Side-chain changes in a nanobody directed at a Mesorhizobium DUF2288 protein

A tryptophan on a strand near the end of the chain was the most distinctive residue of the site studied here, which also took in a cluster of acidic side chains and a hydrophobic patch. The target was a DUF2288 domain-containing protein from Mesorhizobium, possibly a single domain of it, and the binder was a nanobody of 123 residues. All structures and outcomes were computed, and none was tested by experiment.

Target sequence: MKDGGPEYAQGDRVRLLRLSDEFLSGLPEEDVAELNTLIGREWTVEEWHEELGQLEISNALSQSATIHFAWVPPEWVERIR

Starting nanobody: QVQLVESGGGLVQAGGSLRLSCTASGRTSSIHLVAWFRQAPGKERDRVSAILWSGGRTWYHDSVKGRFTISRDNAKNTVYLQMNSLKPEDTAVYYCAALGRFARGTRSDYNYWGQGTQVTVSS

Residues were numbered sequentially along each chain, without an antibody numbering scheme. In the starting model the tryptophan, target Trp71, lay against binder His32, Leu33 and Leu99. The nanobody's third binding loop, CDR3, ran alongside the target strand, with backbone hydrogen bonds from binder Arg101, Ala103 and Gly105 to target Trp71, Phe69 and Ile67, respectively. CDR2 faced the target around Glu51. Each design was made from, and compared with, the highest-ranked sequence at that point, called the template.

(1) Changing arginine 107 to histidine in CDR3 gave a design that ranked lower than the template. The arginine had formed salt bridges with target Glu47 and Glu56 and rested against Phe69, whereas the histidine only grazed Phe69. Shorter and mostly uncharged, histidine was probably a poor partner for the acidic pair. New contacts from binder Arg57 and Ser108 did not make up the difference.

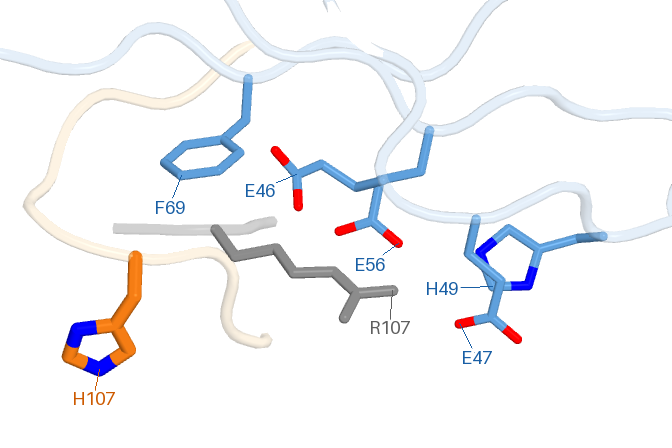
Arginine 107 to histidine near target Glu47, Glu56 and Phe69, with the old side chain in gray, the new one in orange and target residues in blue. Only one of the repeated predictions is pictured each time, with dashes for its possible hydrogen bonds; the text goes by what most predictions agree on, which may be fewer bonds.

(2) With arginine 57 changed to tyrosine in CDR2, the nanobody was predicted to bind more weakly. The arginine had hydrogen-bonded to the backbone of target Glu51 and lain against target Leu52. Tyrosine touched that leucine and target Gly53 but made no such bond, and binder Arg101 also lost its bond to the backbone of target Phe23. Although binder Arg47 gained a salt bridge with target Glu51, surface contact seemed an inadequate substitute for the hydrogen bonds.

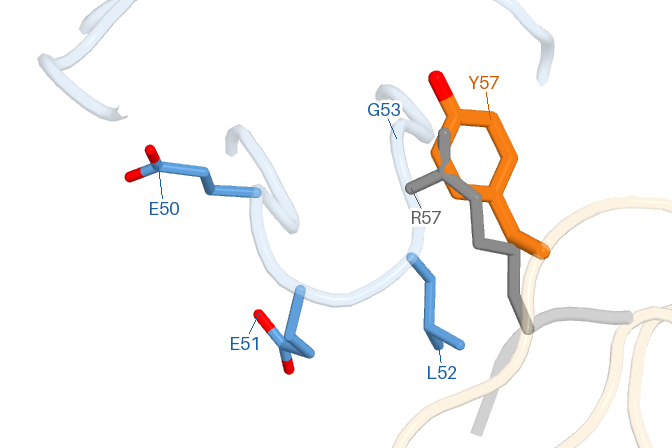
Arginine 57 to tyrosine, beside target Glu51, Leu52 and Gly53.

(3) Phenylalanine 102 to valine, together with serine 108 to glutamine, weakened the modelled interaction. The CDR3 phenylalanine had sat among target Leu27, Asp31, Leu35 and His68. The smaller valine kept Leu27 and met Phe23 and Ala70, but no longer reached the others. Further along the loop, the serine's backbone hydrogen bond to target Glu56 gave way to a glancing contact. Either loss could have been responsible.

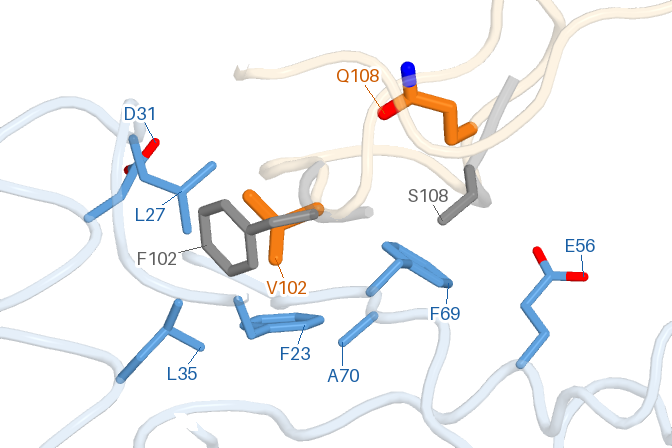
Phenylalanine 102 to valine and serine 108 to glutamine, with target Phe23, Leu27, Leu35 and Glu56.

(4) The combination of arginine 107 to aspartate and serine 108 to asparagine was predicted to be harmful. Asn108 hydrogen-bonded to target Glu56 and leaned on Phe69, but Asp107 lost the salt bridges to target Glu47 and Glu56 and scarcely met Phe69. Placing a negative charge near these glutamates was the likelier cause, although the changes were not separated.

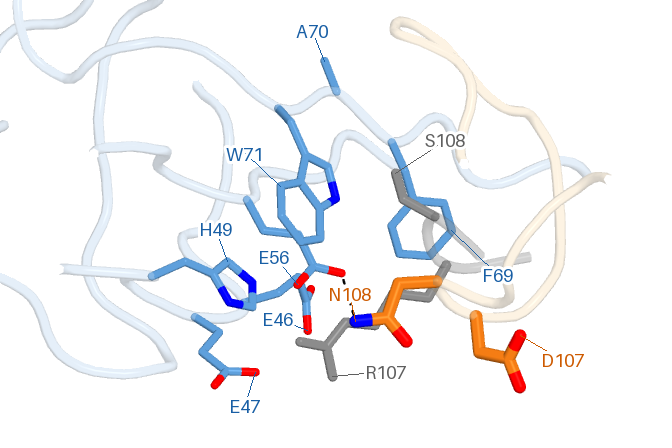
Arginine 107 to aspartate and serine 108 to asparagine, near target Glu47, Glu56 and Phe69.

(5) When phenylalanine 102 was changed to proline, the design ranked far lower. The model could not place the nanobody reliably, so no new contacts could be assigned. Proline removed the aromatic ring that had lain against target Leu27, Leu35 and His68. It also restricts the backbone, which may have disturbed the strand pairing made by the binder residues on either side.

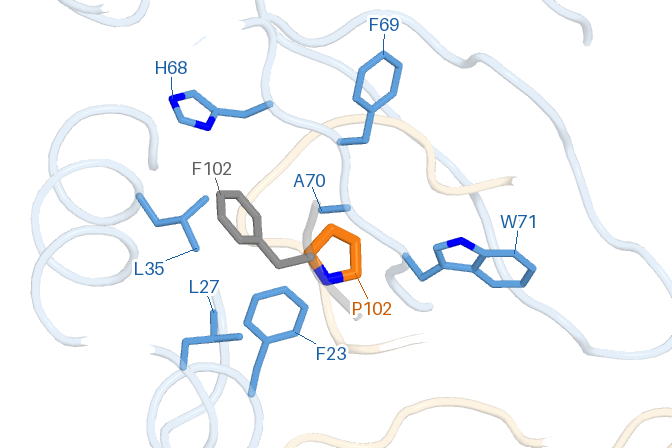
Phenylalanine 102 to proline, overlaid on the template's pose near target Leu27, Leu35 and His68.

(6) Changing serine 30 to arginine in CDR1 strengthened the modelled interaction, and this design became the template. Both side chains merely brushed target Gly26, so local contacts did not explain the gain. Elsewhere, binder Arg101 acquired a hydrogen bond to the backbone of target Glu22. An indirect effect on the loops was possible, as was a general attraction to this acidic target.

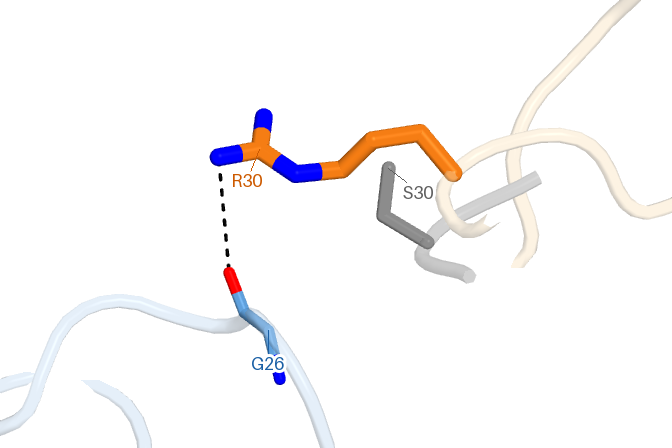
Serine 30 to arginine, next to target Gly26.

(7) Glycine 105 to isoleucine was predicted to be very harmful. The glycine had paired with target Ile67 through a backbone hydrogen bond, and with isoleucine in its place no dependable binding mode emerged. A bulky, branched side chain may have been too large for a point where the two backbones ran so close together.

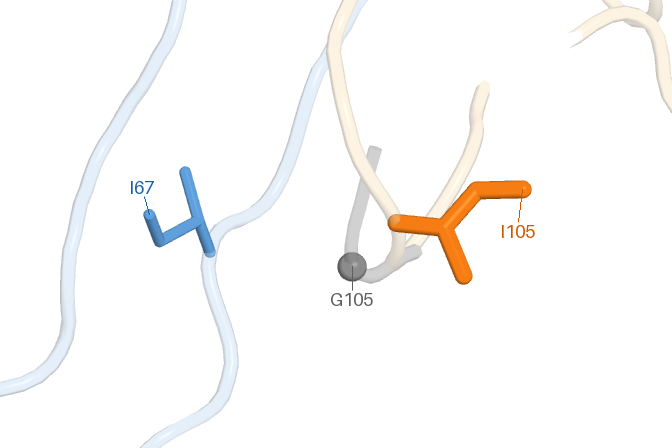
Glycine 105 to isoleucine, with target Ile67.

(8) A nanobody carrying arginine 107 to leucine was predicted to bind much more weakly, and its position on the target was uncertain. Leucine might have suited target Phe69, which the arginine had touched, but it could not form the salt bridges to Glu47 and Glu56. Together with the histidine and aspartate results, this suggested that the acidic pair needed a long, positively charged partner.

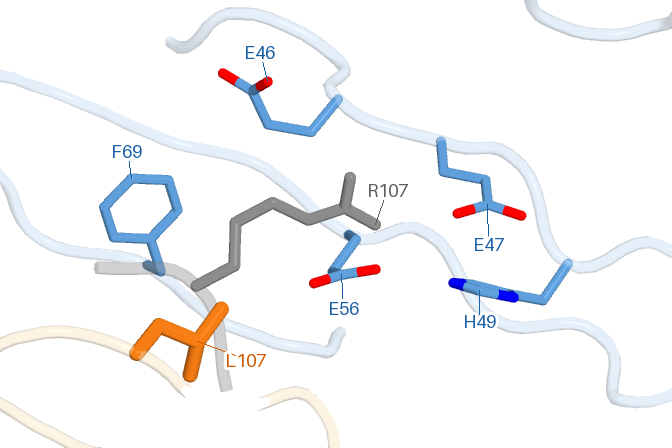
Arginine 107 to leucine, overlaid on the template's pose near target Glu47, Glu56 and Phe69.

(9) The design with arginine 30 changed to leucine ranked below the template. Like the arginine, leucine made only faint contact with target Gly26, and it also skimmed Leu27. Binder His32 gained contact with target Gln54, while binder Leu33 parted from target Leu52. These shifts offered no clear explanation, though a benefit from positive charge would fit both results at this position.

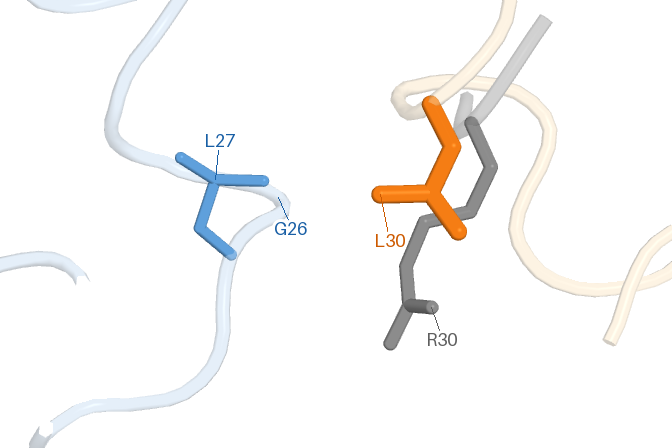
Arginine 30 to leucine, beside target Gly26 and Leu27.

(10) Leucine 52 to phenylalanine in CDR2, made with glycine 100 to proline in CDR3, gave a weaker modelled interaction. The phenylalanine kept the leucine's contact with target Gln54 and added one with target Leu52, while the proline lost the glycine's slight contact with target Trp71. Binder Arg57 moved its hydrogen bond from the backbone of target Glu51 to that of target Leu52, and binder Arg47 replaced Lys65 as the salt-bridge partner of Glu51. The larger ring may have displaced its neighbours, but the proline could also have been at fault.

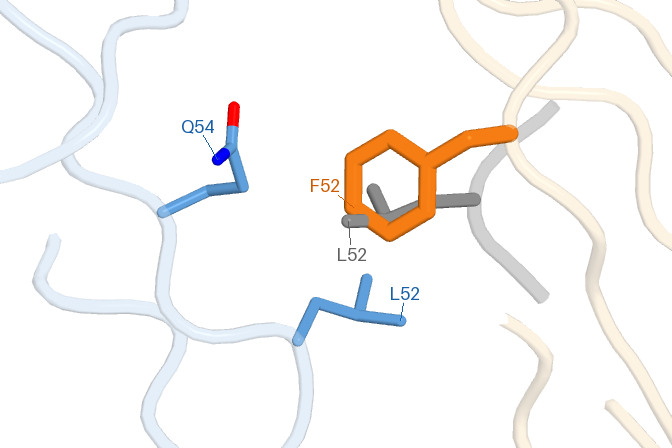
Leucine 52 to phenylalanine in the binder, facing target Leu52 and Gln54.

(11) With phenylalanine 102 changed to tyrosine and serine 108 to arginine, the nanobody was predicted to bind more tightly, and both changes entered the template. Tyrosine retained the contacts with target Leu27, Asp31, Leu35 and His68, reached Phe23, and hydrogen-bonded to His68. A ring with a hydroxyl seemed well suited to this partly polar patch. Arg108, like the serine in the template, hardly touched target Glu56, though binder Arg107 gained contact with that residue. The contacts pointed to the tyrosine, but neither change was tested alone.

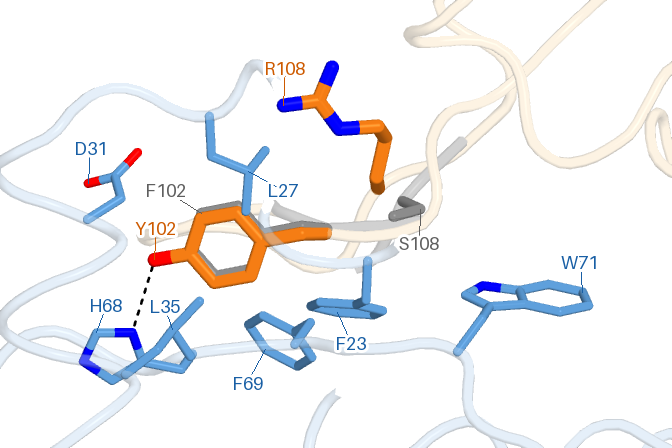
Phenylalanine 102 to tyrosine and serine 108 to arginine, with target Phe23, Leu27, Asp31, Leu35 and His68.

(12) Changing leucine 52 to tyrosine weakened the modelled interaction greatly. The binder's leucine had rested on target Gln54, but the tyrosine found no lasting contact. Binder Trp59 came away from target Leu52, and binder Arg101 lost its hydrogen bonds to the backbone of target Phe23 and Ser25. In line with design 10, an aromatic ring here appeared to unsettle the surrounding interface.

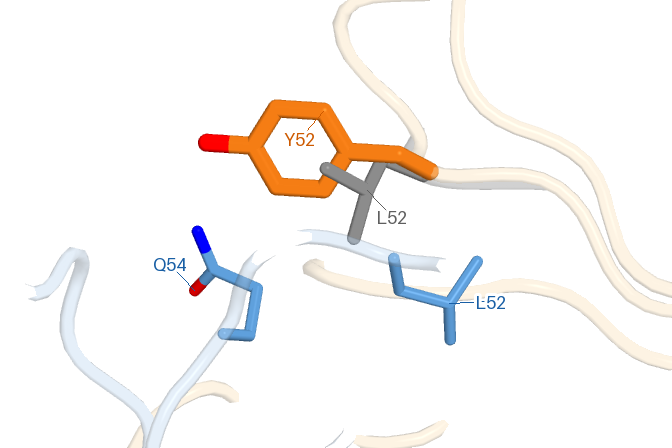
Leucine 52 to tyrosine in the binder, facing target Leu52 and Gln54.

(13) Glycine 105 to alanine was predicted to be helpful and was carried forward into the template. Alanine preserved the backbone hydrogen bond to target Ile67 and added contact with Phe69, so there was apparently room for a methyl group where isoleucine had not been tolerated. The neighbouring arginines also exchanged roles. Binder Arg107 gave up its salt bridges to target Glu47 and Glu56, and binder Arg108 took them over and came to lie against Glu46.

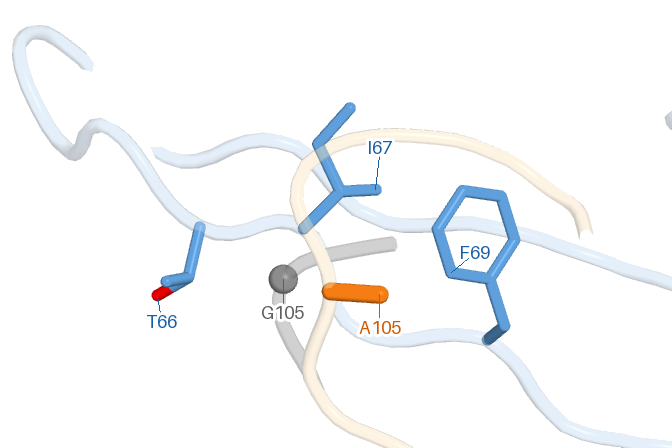
Glycine 105 to alanine, with target Thr66, Ile67 and Phe69.

(14) A design combining arginine 57 to isoleucine with leucine 99 to isoleucine ranked far lower. In CDR3, Ile99 lay against target Trp71 just as the leucine had. In CDR2, Ile57 still touched target Leu52 but could not reproduce the arginine's hydrogen bonds to the backbone of Glu51 and Leu52, which was the more evident loss.

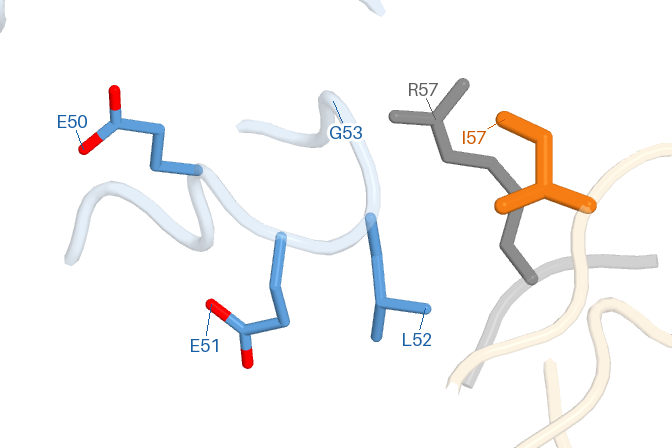
Arginine 57 to isoleucine, near target Glu51 and Leu52.

(15) Arginine 57 to isoleucine, paired with alanine 103 to lysine, gave a nanobody predicted to bind more weakly. Position 57 again lost its hydrogen bonds to the target backbone. In CDR3, Lys103 maintained the alanine's backbone pairing with target Phe69 and added side-chain contact with it, yet the pair of changes did not match the template.

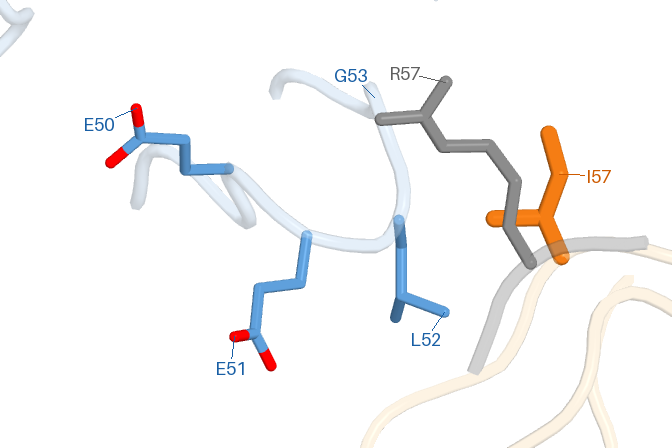
Arginine 57 to isoleucine, with target Glu50, Glu51, Leu52 and Gly53.

(16) On its own, arginine 57 to isoleucine was predicted to be very harmful. Contact with target Leu52 survived, but the hydrogen bonds to the target backbone did not, and binder Arg47 replaced Lys65 in the salt bridge with target Glu51. This change was therefore sufficient to account for design 14. The milder drop in design 15 suggested that Lys103 had partly compensated, although it was never tried with Arg57 intact.

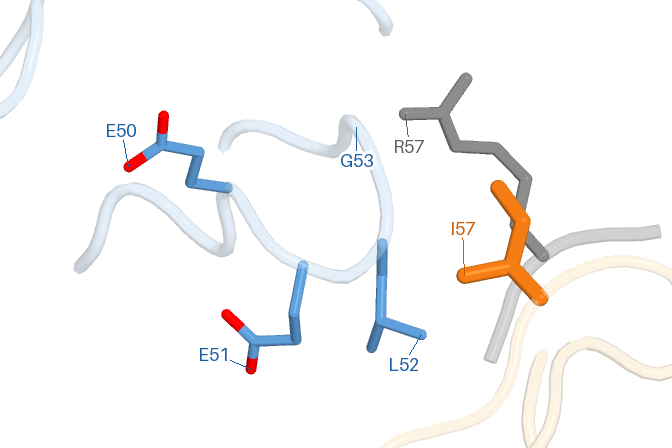
Arginine 57 to isoleucine as a single change, beside target Glu51, Leu52 and Gly53.

The best design overall was design 13, which ranked far higher than the starting nanobody and had a confidently predicted interface. It carried serine 30 to arginine, phenylalanine 102 to tyrosine, glycine 105 to alanine and serine 108 to arginine.

Final nanobody: QVQLVESGGGLVQAGGSLRLSCTASGRTSRIHLVAWFRQAPGKERDRVSAILWSGGRTWYHDSVKGRFTISRDNAKNTVYLQMNSLKPEDTAVYYCAALGRYARATRRDYNYWGQGTQVTVSS

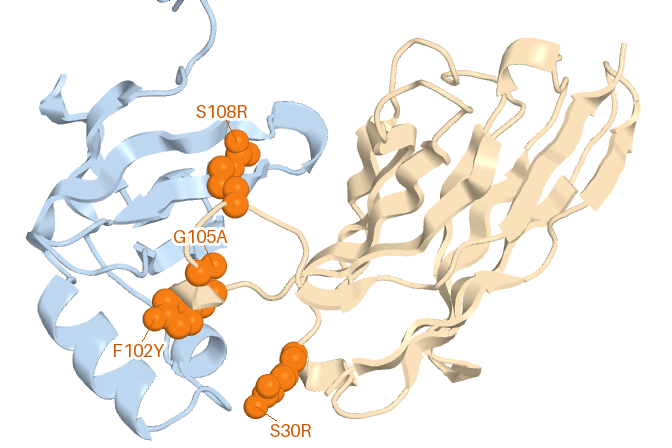
The final complex, with the target in pale blue, the binder in pale orange and side chains that differ from the start as orange spheres.

The predictions favored a CDR3 paired backbone to backbone with target Ile67, Phe69 and Trp71, with binder His32, Leu33 and Leu99 gathered around the tryptophan. Within that loop they favored an aromatic ring at position 102, with tyrosine able to hydrogen-bond to target His68, and a small side chain at 105, preferably alanine. Target Glu47 and Glu56 were best met by an arginine, supplied from binder position 107 or 108, while binder Arg104 engaged target Asp31 and Glu34. Outside CDR3, the preferred residues were arginine at 57, hydrogen-bonded to the backbone of target Glu51 and Leu52, leucine at 52 and, for less clear reasons, arginine at 30. The predictions argued against proline at 102, a bulky branched residue at 105, aromatic rings at 52, and any change that left the acidic pair or the backbone around Glu51 without its arginine.